# Recognizing a glutaredoxin surface with a minibinder

A tryptophan in a surface loop, offering its broad indole ring, was the most distinctive residue of this site on a glutaredoxin domain-containing protein. Its designed partner was a helical minibinder of 91 residues.

Target sequence: MAQPQLTLYIGGSCPYCARVTDYLQKNPMKIEIKDVWSDESANKEFLALTGGRTQVPCLKINDSFMHESLDIIEKLKEIQQADIQKE

Starting binder: SKKERLTARYFAMMVEQVEQGGLEEKHLKNEDDNIIFHSEYMVKIHKKYFKTKEELKEIVRKAVKSIKNSKSSKVKKAESIILKTIDEIYN

Folding the sequences together gives this model.
């Protein structure tokens, strides 16, 4: 089964985003991280995805997205667990 | 400097999210508590780049003046909390 394409949109120095990035430091996985507070191109991409919603962190999974740092961490755990079991 | 511009941008974006209601998460819905939480975290990070509280306070004031609704009551409250937090953390 192919891995989902993952992008995490964050605001640099946002504490809710730090929850997710701290998790990823301890539990590495293939994911692109974009700082939409410091990068205008990333911010435009992010707003186009969400239809103007600015809440960070935001996890893009293929063509869909979700918010809430704790829910995002649980989703990443589910994705990692699925990868382990497919072997 | 590049650090001053980046710090200003991060505080401006944080304050814009207060104005738009995007700063909160479902587990901490009190608006003031969210602003305090973000302010403490961000000041502790950005304090490392600026020796004096006056330097960081001026960066924050400039950042807030740059946003679209800089005179709104939510923005003024967020600015006040950030400035108070700088005073407390620099002590």
């Amino acid at each position: 089964m192919a891995q989902p394409q993952l992008t995490l949109y964050i605001g640099g120095s946002c504490p809710y985003c730090a929850r997710v990035t701290d998790y990823l430091q301890k539990n590495p996985m293939k994911i692109e991280i974009k700082d939409v507070w410091s990068d205008e191109s990333a911010n435009k991409e992010f707003l186009a995805l969400t239809g103007g919603r600015t809440q960070v962190p935001c996890l893009k999974i293929n063509d869909s997205f979700m918010h809430e740092s704790l829910d995002i961490i649980e989703k990443l755990k589910e994705i990692q667990q699925a990868d382990i079991q497919k072997e | 400097s590049k650090k001053e511009r980046l710090t200003a941008r991060y505080f401006a974006m944080m304050v814009e999210q207060v104005e738009q209601g995007g700063l909160e998460e479902k587990h901490l819905k009190n608006e003031d508590d969210n602003i305090i939480f973000h302010s403490e975290y961000m000041v502790k990070i950005h304090k490392k780049y600026f020796k004096t509280k006056e330097e960081l306070k001026e960066i924050v004031r400039k950042a807030v003046k740059s946003i679209k609704n800089s005179k709104s009551s939510k923005v003024k409250k967020a600015e006040s909390i950030i400035l108070k937090t700088i005073d407390e953390i620099y002590n």

In the starting model, the binder's first helix lay against that tryptophan, Trp37, and reached the target's Thr54. Its second helix covered the target's Ser13 through Tyr16, while the loop between the helices met the target's Arg19, Glu68, Ser69 and Asp71.

Structures and outcomes alike were computed, not measured, so every verdict on binding is a prediction. Each round made two replacements in the binder and was compared with the best design so far.

## Round 1: Glu25Ser/His38Gln

Glu25Ser/His38Gln left predicted binding essentially unchanged and was not kept. Binder Glu25 had formed hydrogen bonds with target Ser69 and a salt bridge with target Arg19, whereas serine made only a backbone hydrogen bond to target Glu68. The binder's neighbouring Glu24 took over the salt bridge, which may have cushioned the loss. Gln38 retained histidine's contact with target Pro15, but not Tyr16.

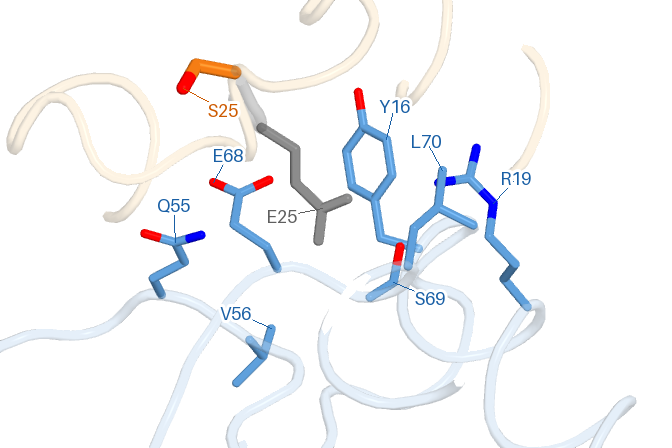
Binder Glu25Ser near target Arg19, Glu68 and Ser69, with the old side chain gray, the new one orange and target residues blue. Throughout, dashed lines are the polar contacts of just the one model drawn; the text follows the consensus of the predictions, so the two can differ.

## Round 2: Leu6Arg/Thr85Lys

The Leu6Arg/Thr85Lys variant ranked lower and was set aside. Binder Leu6 had only grazed target Ser38, and arginine found no lasting partner. Position 85, in the binder's fourth helix, had none before or after. The contacts did not explain the decline.

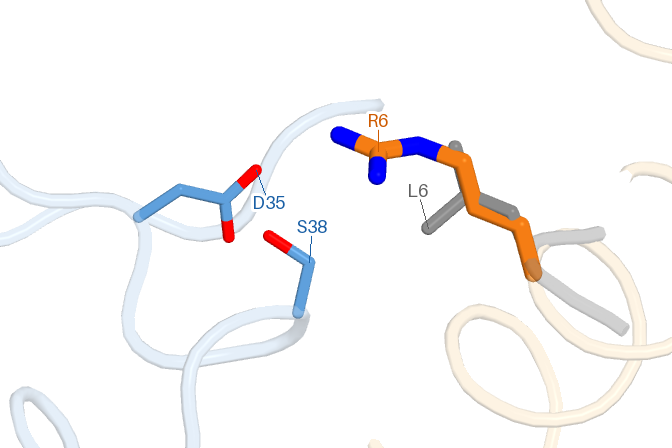
Binder Leu6Arg beside target Asp35 and Ser38.

## Round 3: Glu25Met/Met42Leu

Predicted affinity fell sharply with Glu25Met/Met42Leu. Methionine could not reproduce the loop glutamate's polar bonds and merely brushed target Glu68. In the binder's second helix, Met42 had spanned target Ser13 and Trp37, but the shorter, branched leucine reached only the serine. Binder Met14 also lost the indole, so poorer packing around that ring may have contributed.

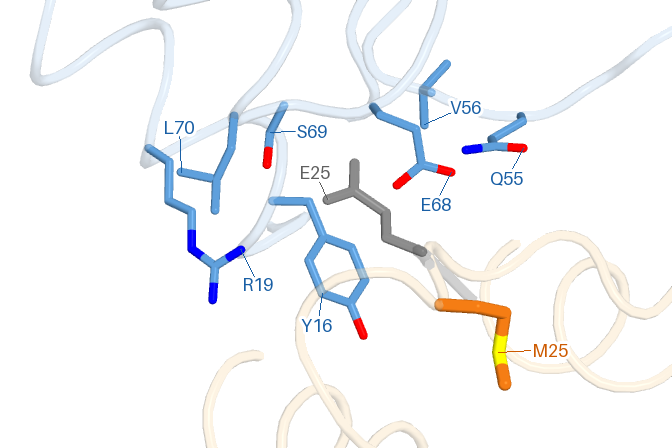
Binder Glu25Met among target Tyr16, Arg19, Glu68 and Ser69.

## Round 4: Leu6Val/Met14Ile

Leu6Val/Met14Ile was predicted to be very harmful. Binder Met14 had rested on target Trp37, and Leu6 had skimmed target Ser38, but the variant could not be placed reliably. Both new side chains branch next to the backbone, which might have strained this stretch of the first helix.

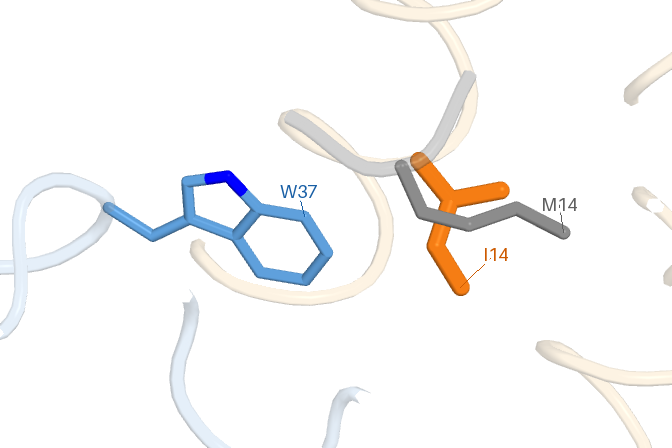
Binder Met14Ile beside target Trp37.

## Round 5: Met13Trp/Lys26Tyr

With Met13Trp/Lys26Tyr, predicted binding was greatly reduced, and the starting design remained in place. Binder Met13 had lain against target Trp37, and Lys26 had paired with target Asp71. No trustworthy bound arrangement emerged, leaving crowding at the indole and loss of the charge pair as possible causes.

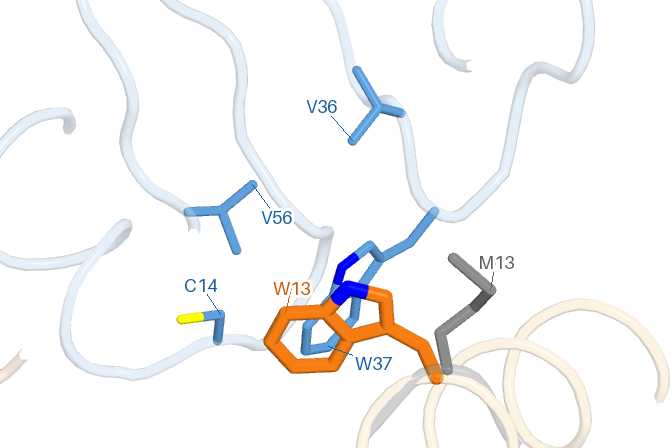
Binder Met13Trp, laid onto the earlier design's pose, near target Val36, Trp37 and Val56.

## Round 6: Met14Phe/Glu25Ser

Met14Phe/Glu25Ser ranked higher and became the best design so far. Binder Phe14 kept methionine's contact with target Trp37, now setting one aromatic ring against another. Ser25 gave up glutamate's side-chain bonds, while binder Glu24 settled against target Tyr16 and Glu68. Since Ser25 had also appeared in the neutral first round, phenylalanine seemed the likelier contributor, although neither replacement was tested alone.

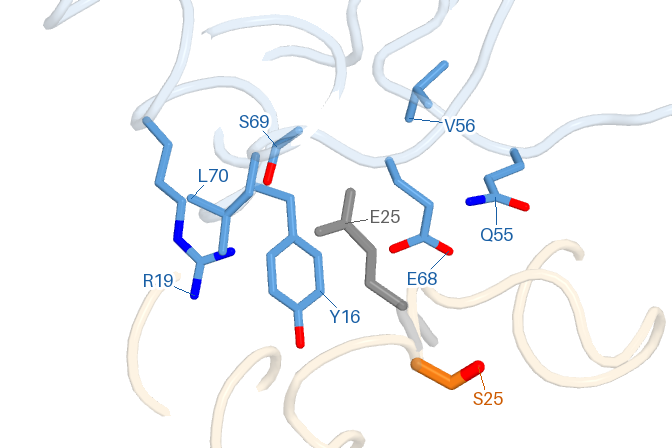
Binder Glu25Ser with target Tyr16, Arg19, Glu68 and Ser69.

## Round 7: Glu24Lys/His38Leu

Glu24Lys/His38Leu ranked far lower, with no dependable model of the complex. Binder Glu24 had by now inherited the hydrogen bonds to target Ser69 and the salt bridge to Arg19, roles unsuited to a positively charged lysine. Leucine may also have disturbed the fit of binder position 38 against target Cys14, Pro15 and Tyr16.

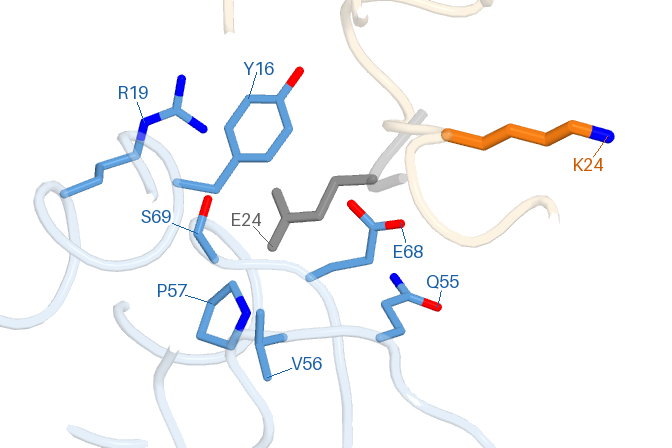
Binder Glu24Lys near target Tyr16, Arg19 and Ser69.

## Round 8: His27Glu/His38Val

Predicted affinity rose with His27Glu/His38Val, and both replacements were carried forward. In the binder's loop, Glu27 preserved the contact with target Leu70 and added a salt bridge to Arg19. The compact Val38 still covered target Pro15 and Tyr16, though no longer Cys14. Either the new charge pair or a nonpolar fit against the two rings could have helped.

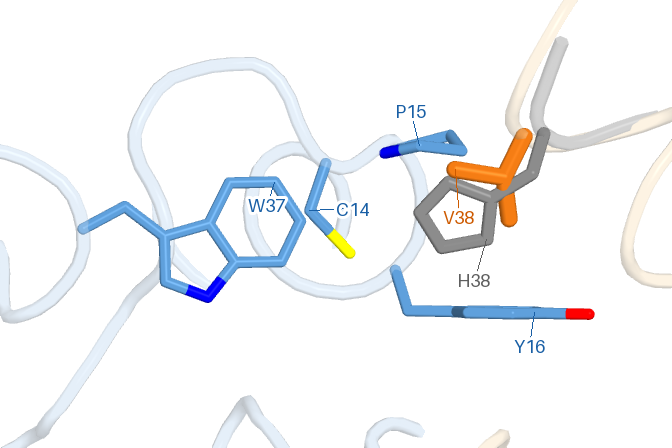
Binder His38Val beside target Cys14, Pro15 and Tyr16.

## Round 9: Met13Tyr/Asn34Met

Met13Tyr/Asn34Met strongly reduced predicted binding. Binder Tyr13 stayed on target Trp37 and also reached Asn43. In the second helix, however, methionine exchanged Asn34's hydrogen bond to target Tyr16 for a glancing touch. The lost bond may have outweighed the added contact, or tyrosine may itself have fitted poorly.

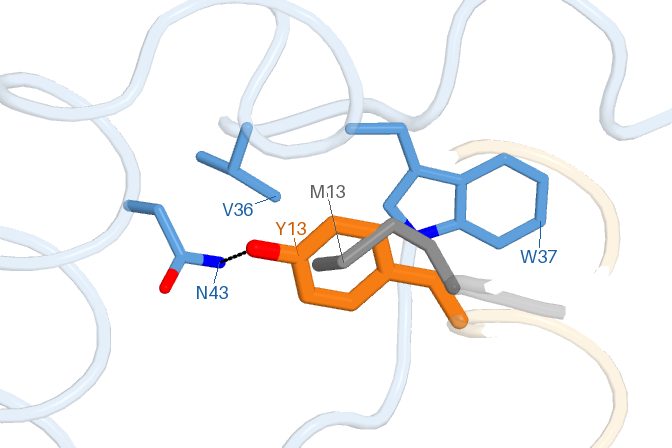
Binder Met13Tyr among target Val36, Trp37 and Asn43.

## Round 10: Lys3Arg/Gln17Val

Lys3Arg/Gln17Val improved predicted binding, giving a new best design so far. In the binder's first helix, Gln17 had leaned on target Gln55, whereas valine sat against Thr54, plausibly suiting the threonine's methyl group. Binder position 3 made no persistent contact in either form, though an indirect contribution could not be excluded.

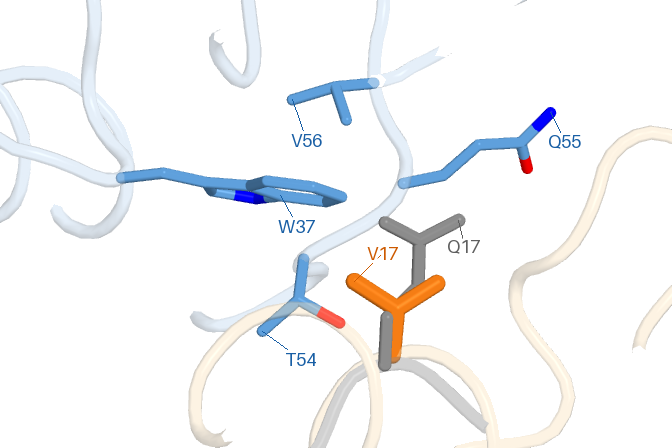
Binder Gln17Val near target Trp37, Thr54 and Gln55.

## Round 11: Tyr10Ala/Gln20Asn

Predicted affinity fell steeply after Tyr10Ala/Gln20Asn. Binder Tyr10 had covered target Gly12, Trp37 and Ser38 and hydrogen-bonded to Asp35; alanine scarcely reached the indole. Asparagine, one methylene shorter than Gln20, lost the hydrogen bonds to target Gly52 and Thr54. Both first-helix positions appeared to need reach, but their costs could not be separated.

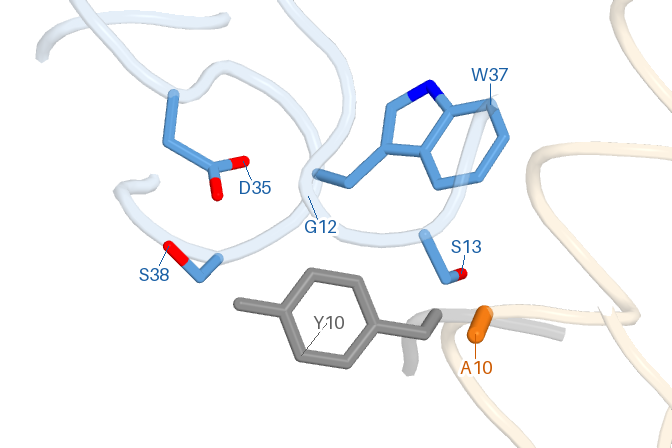
Binder Tyr10Ala with target Gly12, Asp35, Trp37 and Ser38.

## Round 12: Glu16Arg/Asn34Asp

Glu16Arg/Asn34Asp was predicted to be harmless, but brought no clear gain and was not adopted. Binder position 16 only skirted target Thr54 with either charge. Asp34 lost some packing yet kept the hydrogen bond to target Tyr16, suggesting that a small polar group was sufficient there.

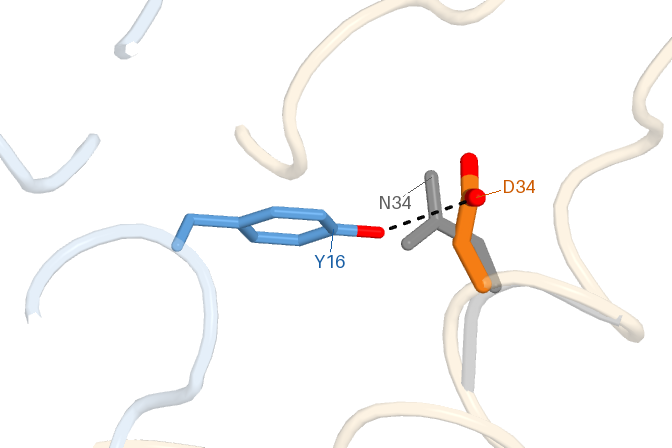
Binder Asn34Asp beside target Tyr16.

## Round 13: Glu16Thr/Met42Tyr

The Glu16Thr/Met42Tyr design ranked much lower, and its position on the target was uncertain. Binder Glu16 had been peripheral, whereas Met42 had touched both Ser13 and Trp37 of the target. A rigid ring may not have fitted where the flexible methionine did, although threonine could also have weakened the first helix.

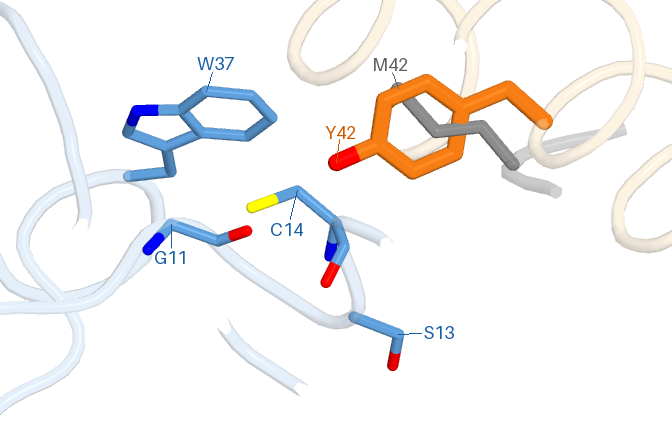
Binder Met42Tyr near target Ser13, Cys14 and Trp37.

## Round 14: Tyr10Arg/Glu27Asp

Predicted binding was about unchanged by Tyr10Arg/Glu27Asp, so neither replacement was retained. Binder Arg10 lay along target Gly12 and Trp37, exchanged tyrosine's hydrogen bond to Asp35 for a salt bridge, and hydrogen-bonded to Ser13 and Ser38. Binder Asp27 left target Leu70 but still paired with Arg19. Different side chains apparently did much the same jobs.

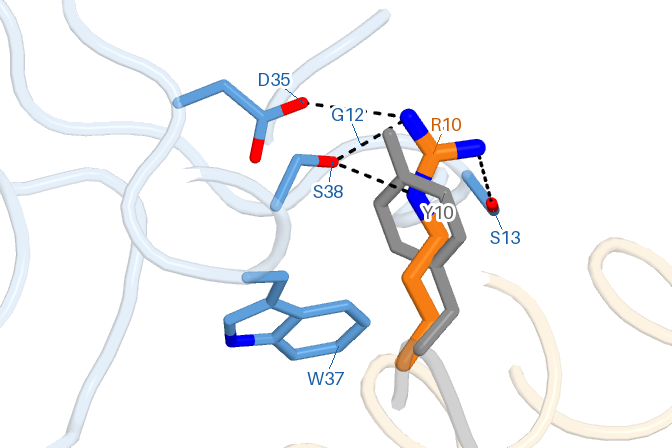
Binder Tyr10Arg among target Ser13, Asp35, Trp37 and Ser38.

## Round 15: Met13Ala/Glu24Arg

Met13Ala/Glu24Arg was predicted to be harmful. Binder Ala13 still touched target Trp37, though with less side chain to offer. Arg24 removed a like-charge pairing with target Glu68 but forfeited glutamate's hydrogen bonds to Ser69 and its contact with Tyr16. Those interactions may have been worth more than relief from the repulsion.

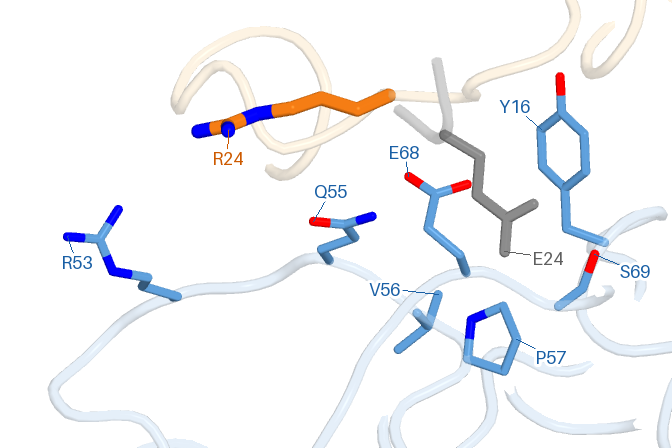
Binder Glu24Arg near target Tyr16, Gln55, Glu68 and Ser69.

## Round 16: Val17Thr/Lys26Tyr

Val17Thr/Lys26Tyr reduced predicted binding. Threonine, shaped like valine but more polar, met target Thr54 only loosely. Binder Tyr26 spread across target Glu68, Leu70 and Asp71, trading lysine's salt bridge to the aspartate for a hydrogen bond, while binder Glu27 lost touch with that leucine. Broader coverage by the ring apparently did not repay these losses.

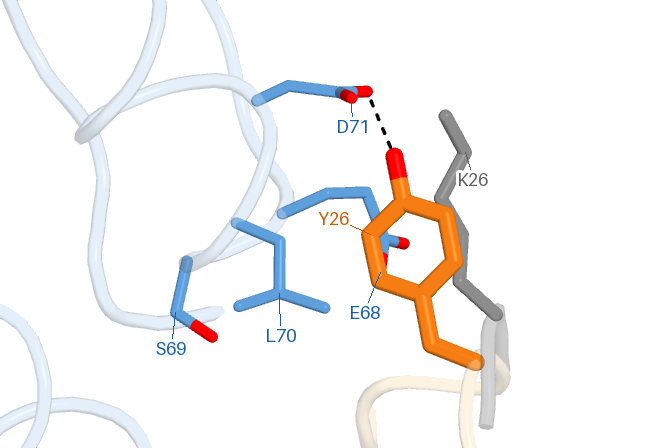
Binder Lys26Tyr beside target Glu68, Leu70 and Asp71.

## Round 17: Lys26Leu/Tyr41Leu

With Lys26Leu/Tyr41Leu, predicted affinity fell a long way, and no convincing complex was obtained. Leucine could supply neither the charge that binder Lys26 had offered target Asp71 nor the flat face that binder Tyr41 had laid over target Ser13, Cys14, Pro15 and Ala18. Either loss might have been responsible.

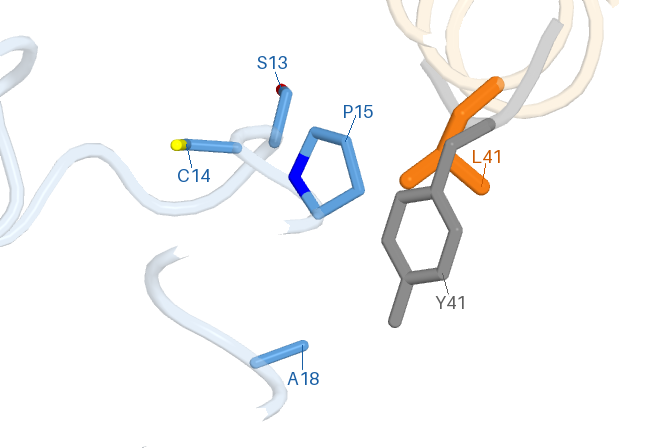
Binder Tyr41Leu with target Ser13, Cys14, Pro15 and Ala18.

## Round 18: Glu24His/Tyr41His

Glu24His/Tyr41His ranked lower. Binder His24 hydrogen-bonded to target Gln55 and Glu68 instead of Ser69. The smaller ring of binder His41 retained target Ser13 and Pro15 but missed Cys14 and Ala18. The new polar bonds seemingly failed to make up for what the two positions surrendered.

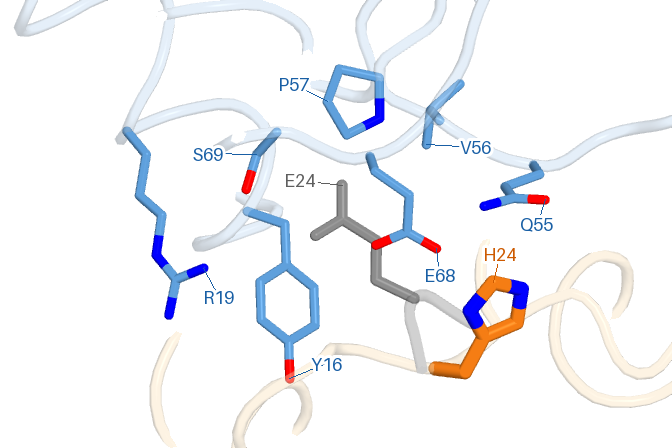
Binder Glu24His among target Tyr16, Gln55, Glu68 and Ser69.

## Round 19: Gln20Tyr/His46Thr

Predicted affinity fell with Gln20Tyr/His46Thr. Binder Gln20 had hydrogen-bonded to the target backbone at Gly52 and Thr54, a task suited to an amide that both donates and accepts; tyrosine only grazed the threonine. In the binder's second helix, Thr46 lost histidine's hydrogen bond to target Ser13. Both losses may have mattered.

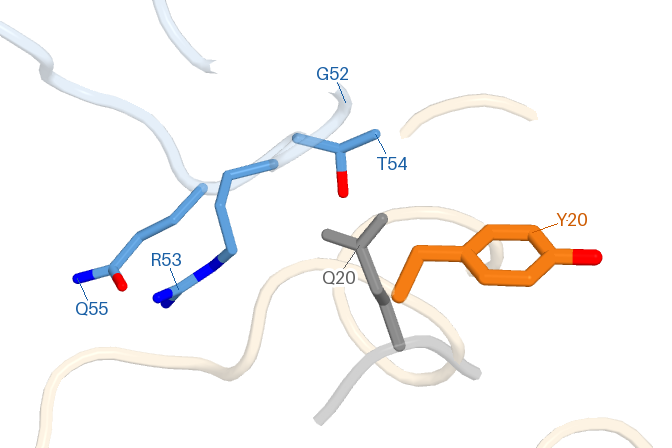
Binder Gln20Tyr beside target Gly52, Arg53 and Thr54.

## The resulting design

The best design overall came from round 10 and combined Lys3Arg/Met14Phe/Gln17Val/Glu25Ser/His27Glu/His38Val. It ranked far higher than the start, and its interface was modelled with confidence.

Final binder: SKRERLTARYFAMFVEVVEQGGLESKELKNEDDNIIFVSEYMVKIHKKYFKTKEELKEIVRKAVKSIKNSKSSKVKKAESIILKTIDEIYN

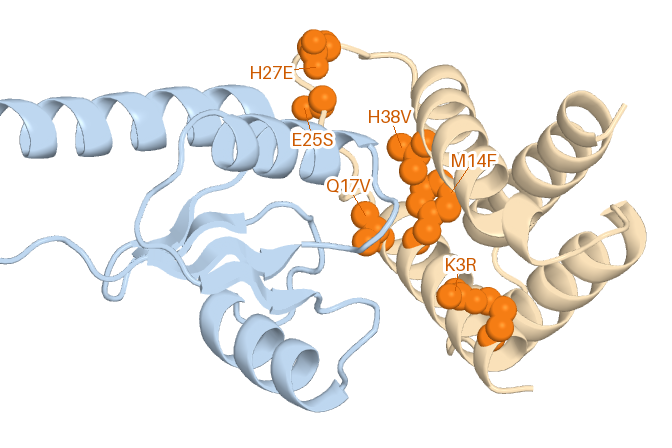
The whole final complex, with the target pale blue, the binder pale orange and side chains that differ from the start as orange spheres.

## What this target wants from a binder

Because replacements came in pairs, the preferences of single positions remain inferences. Around target Trp37, the predictions favored aromatic and flexible nonpolar side chains: binder Tyr10, Met13, Phe14 and Met42, with Arg9 bonding to the tryptophan's backbone. Binder position 10 also tolerated arginine, which still reached target Asp35. Over the target's Ser13 to Ala18, they favored the rings of binder Phe37 and Tyr41, a compact Val38, and hydrogen-bonding groups at 34 and 46. Target Thr54 was best served by binder Val17 and the long amide of Gln20.

In the binder's loop, the favored arrangement was Glu24 bonded to target Ser69, a small serine at 25, Lys26 opposite target Asp71, and an acid at 27 facing target Arg19. The changes to avoid, judging from the lower-ranked designs, were large rings or alanine at binder position 13, leucine or tyrosine at 42, much less reach at 10, shorter side chains at 20 or 41, and loss of the negative charge at 24 or the positive charge at 26.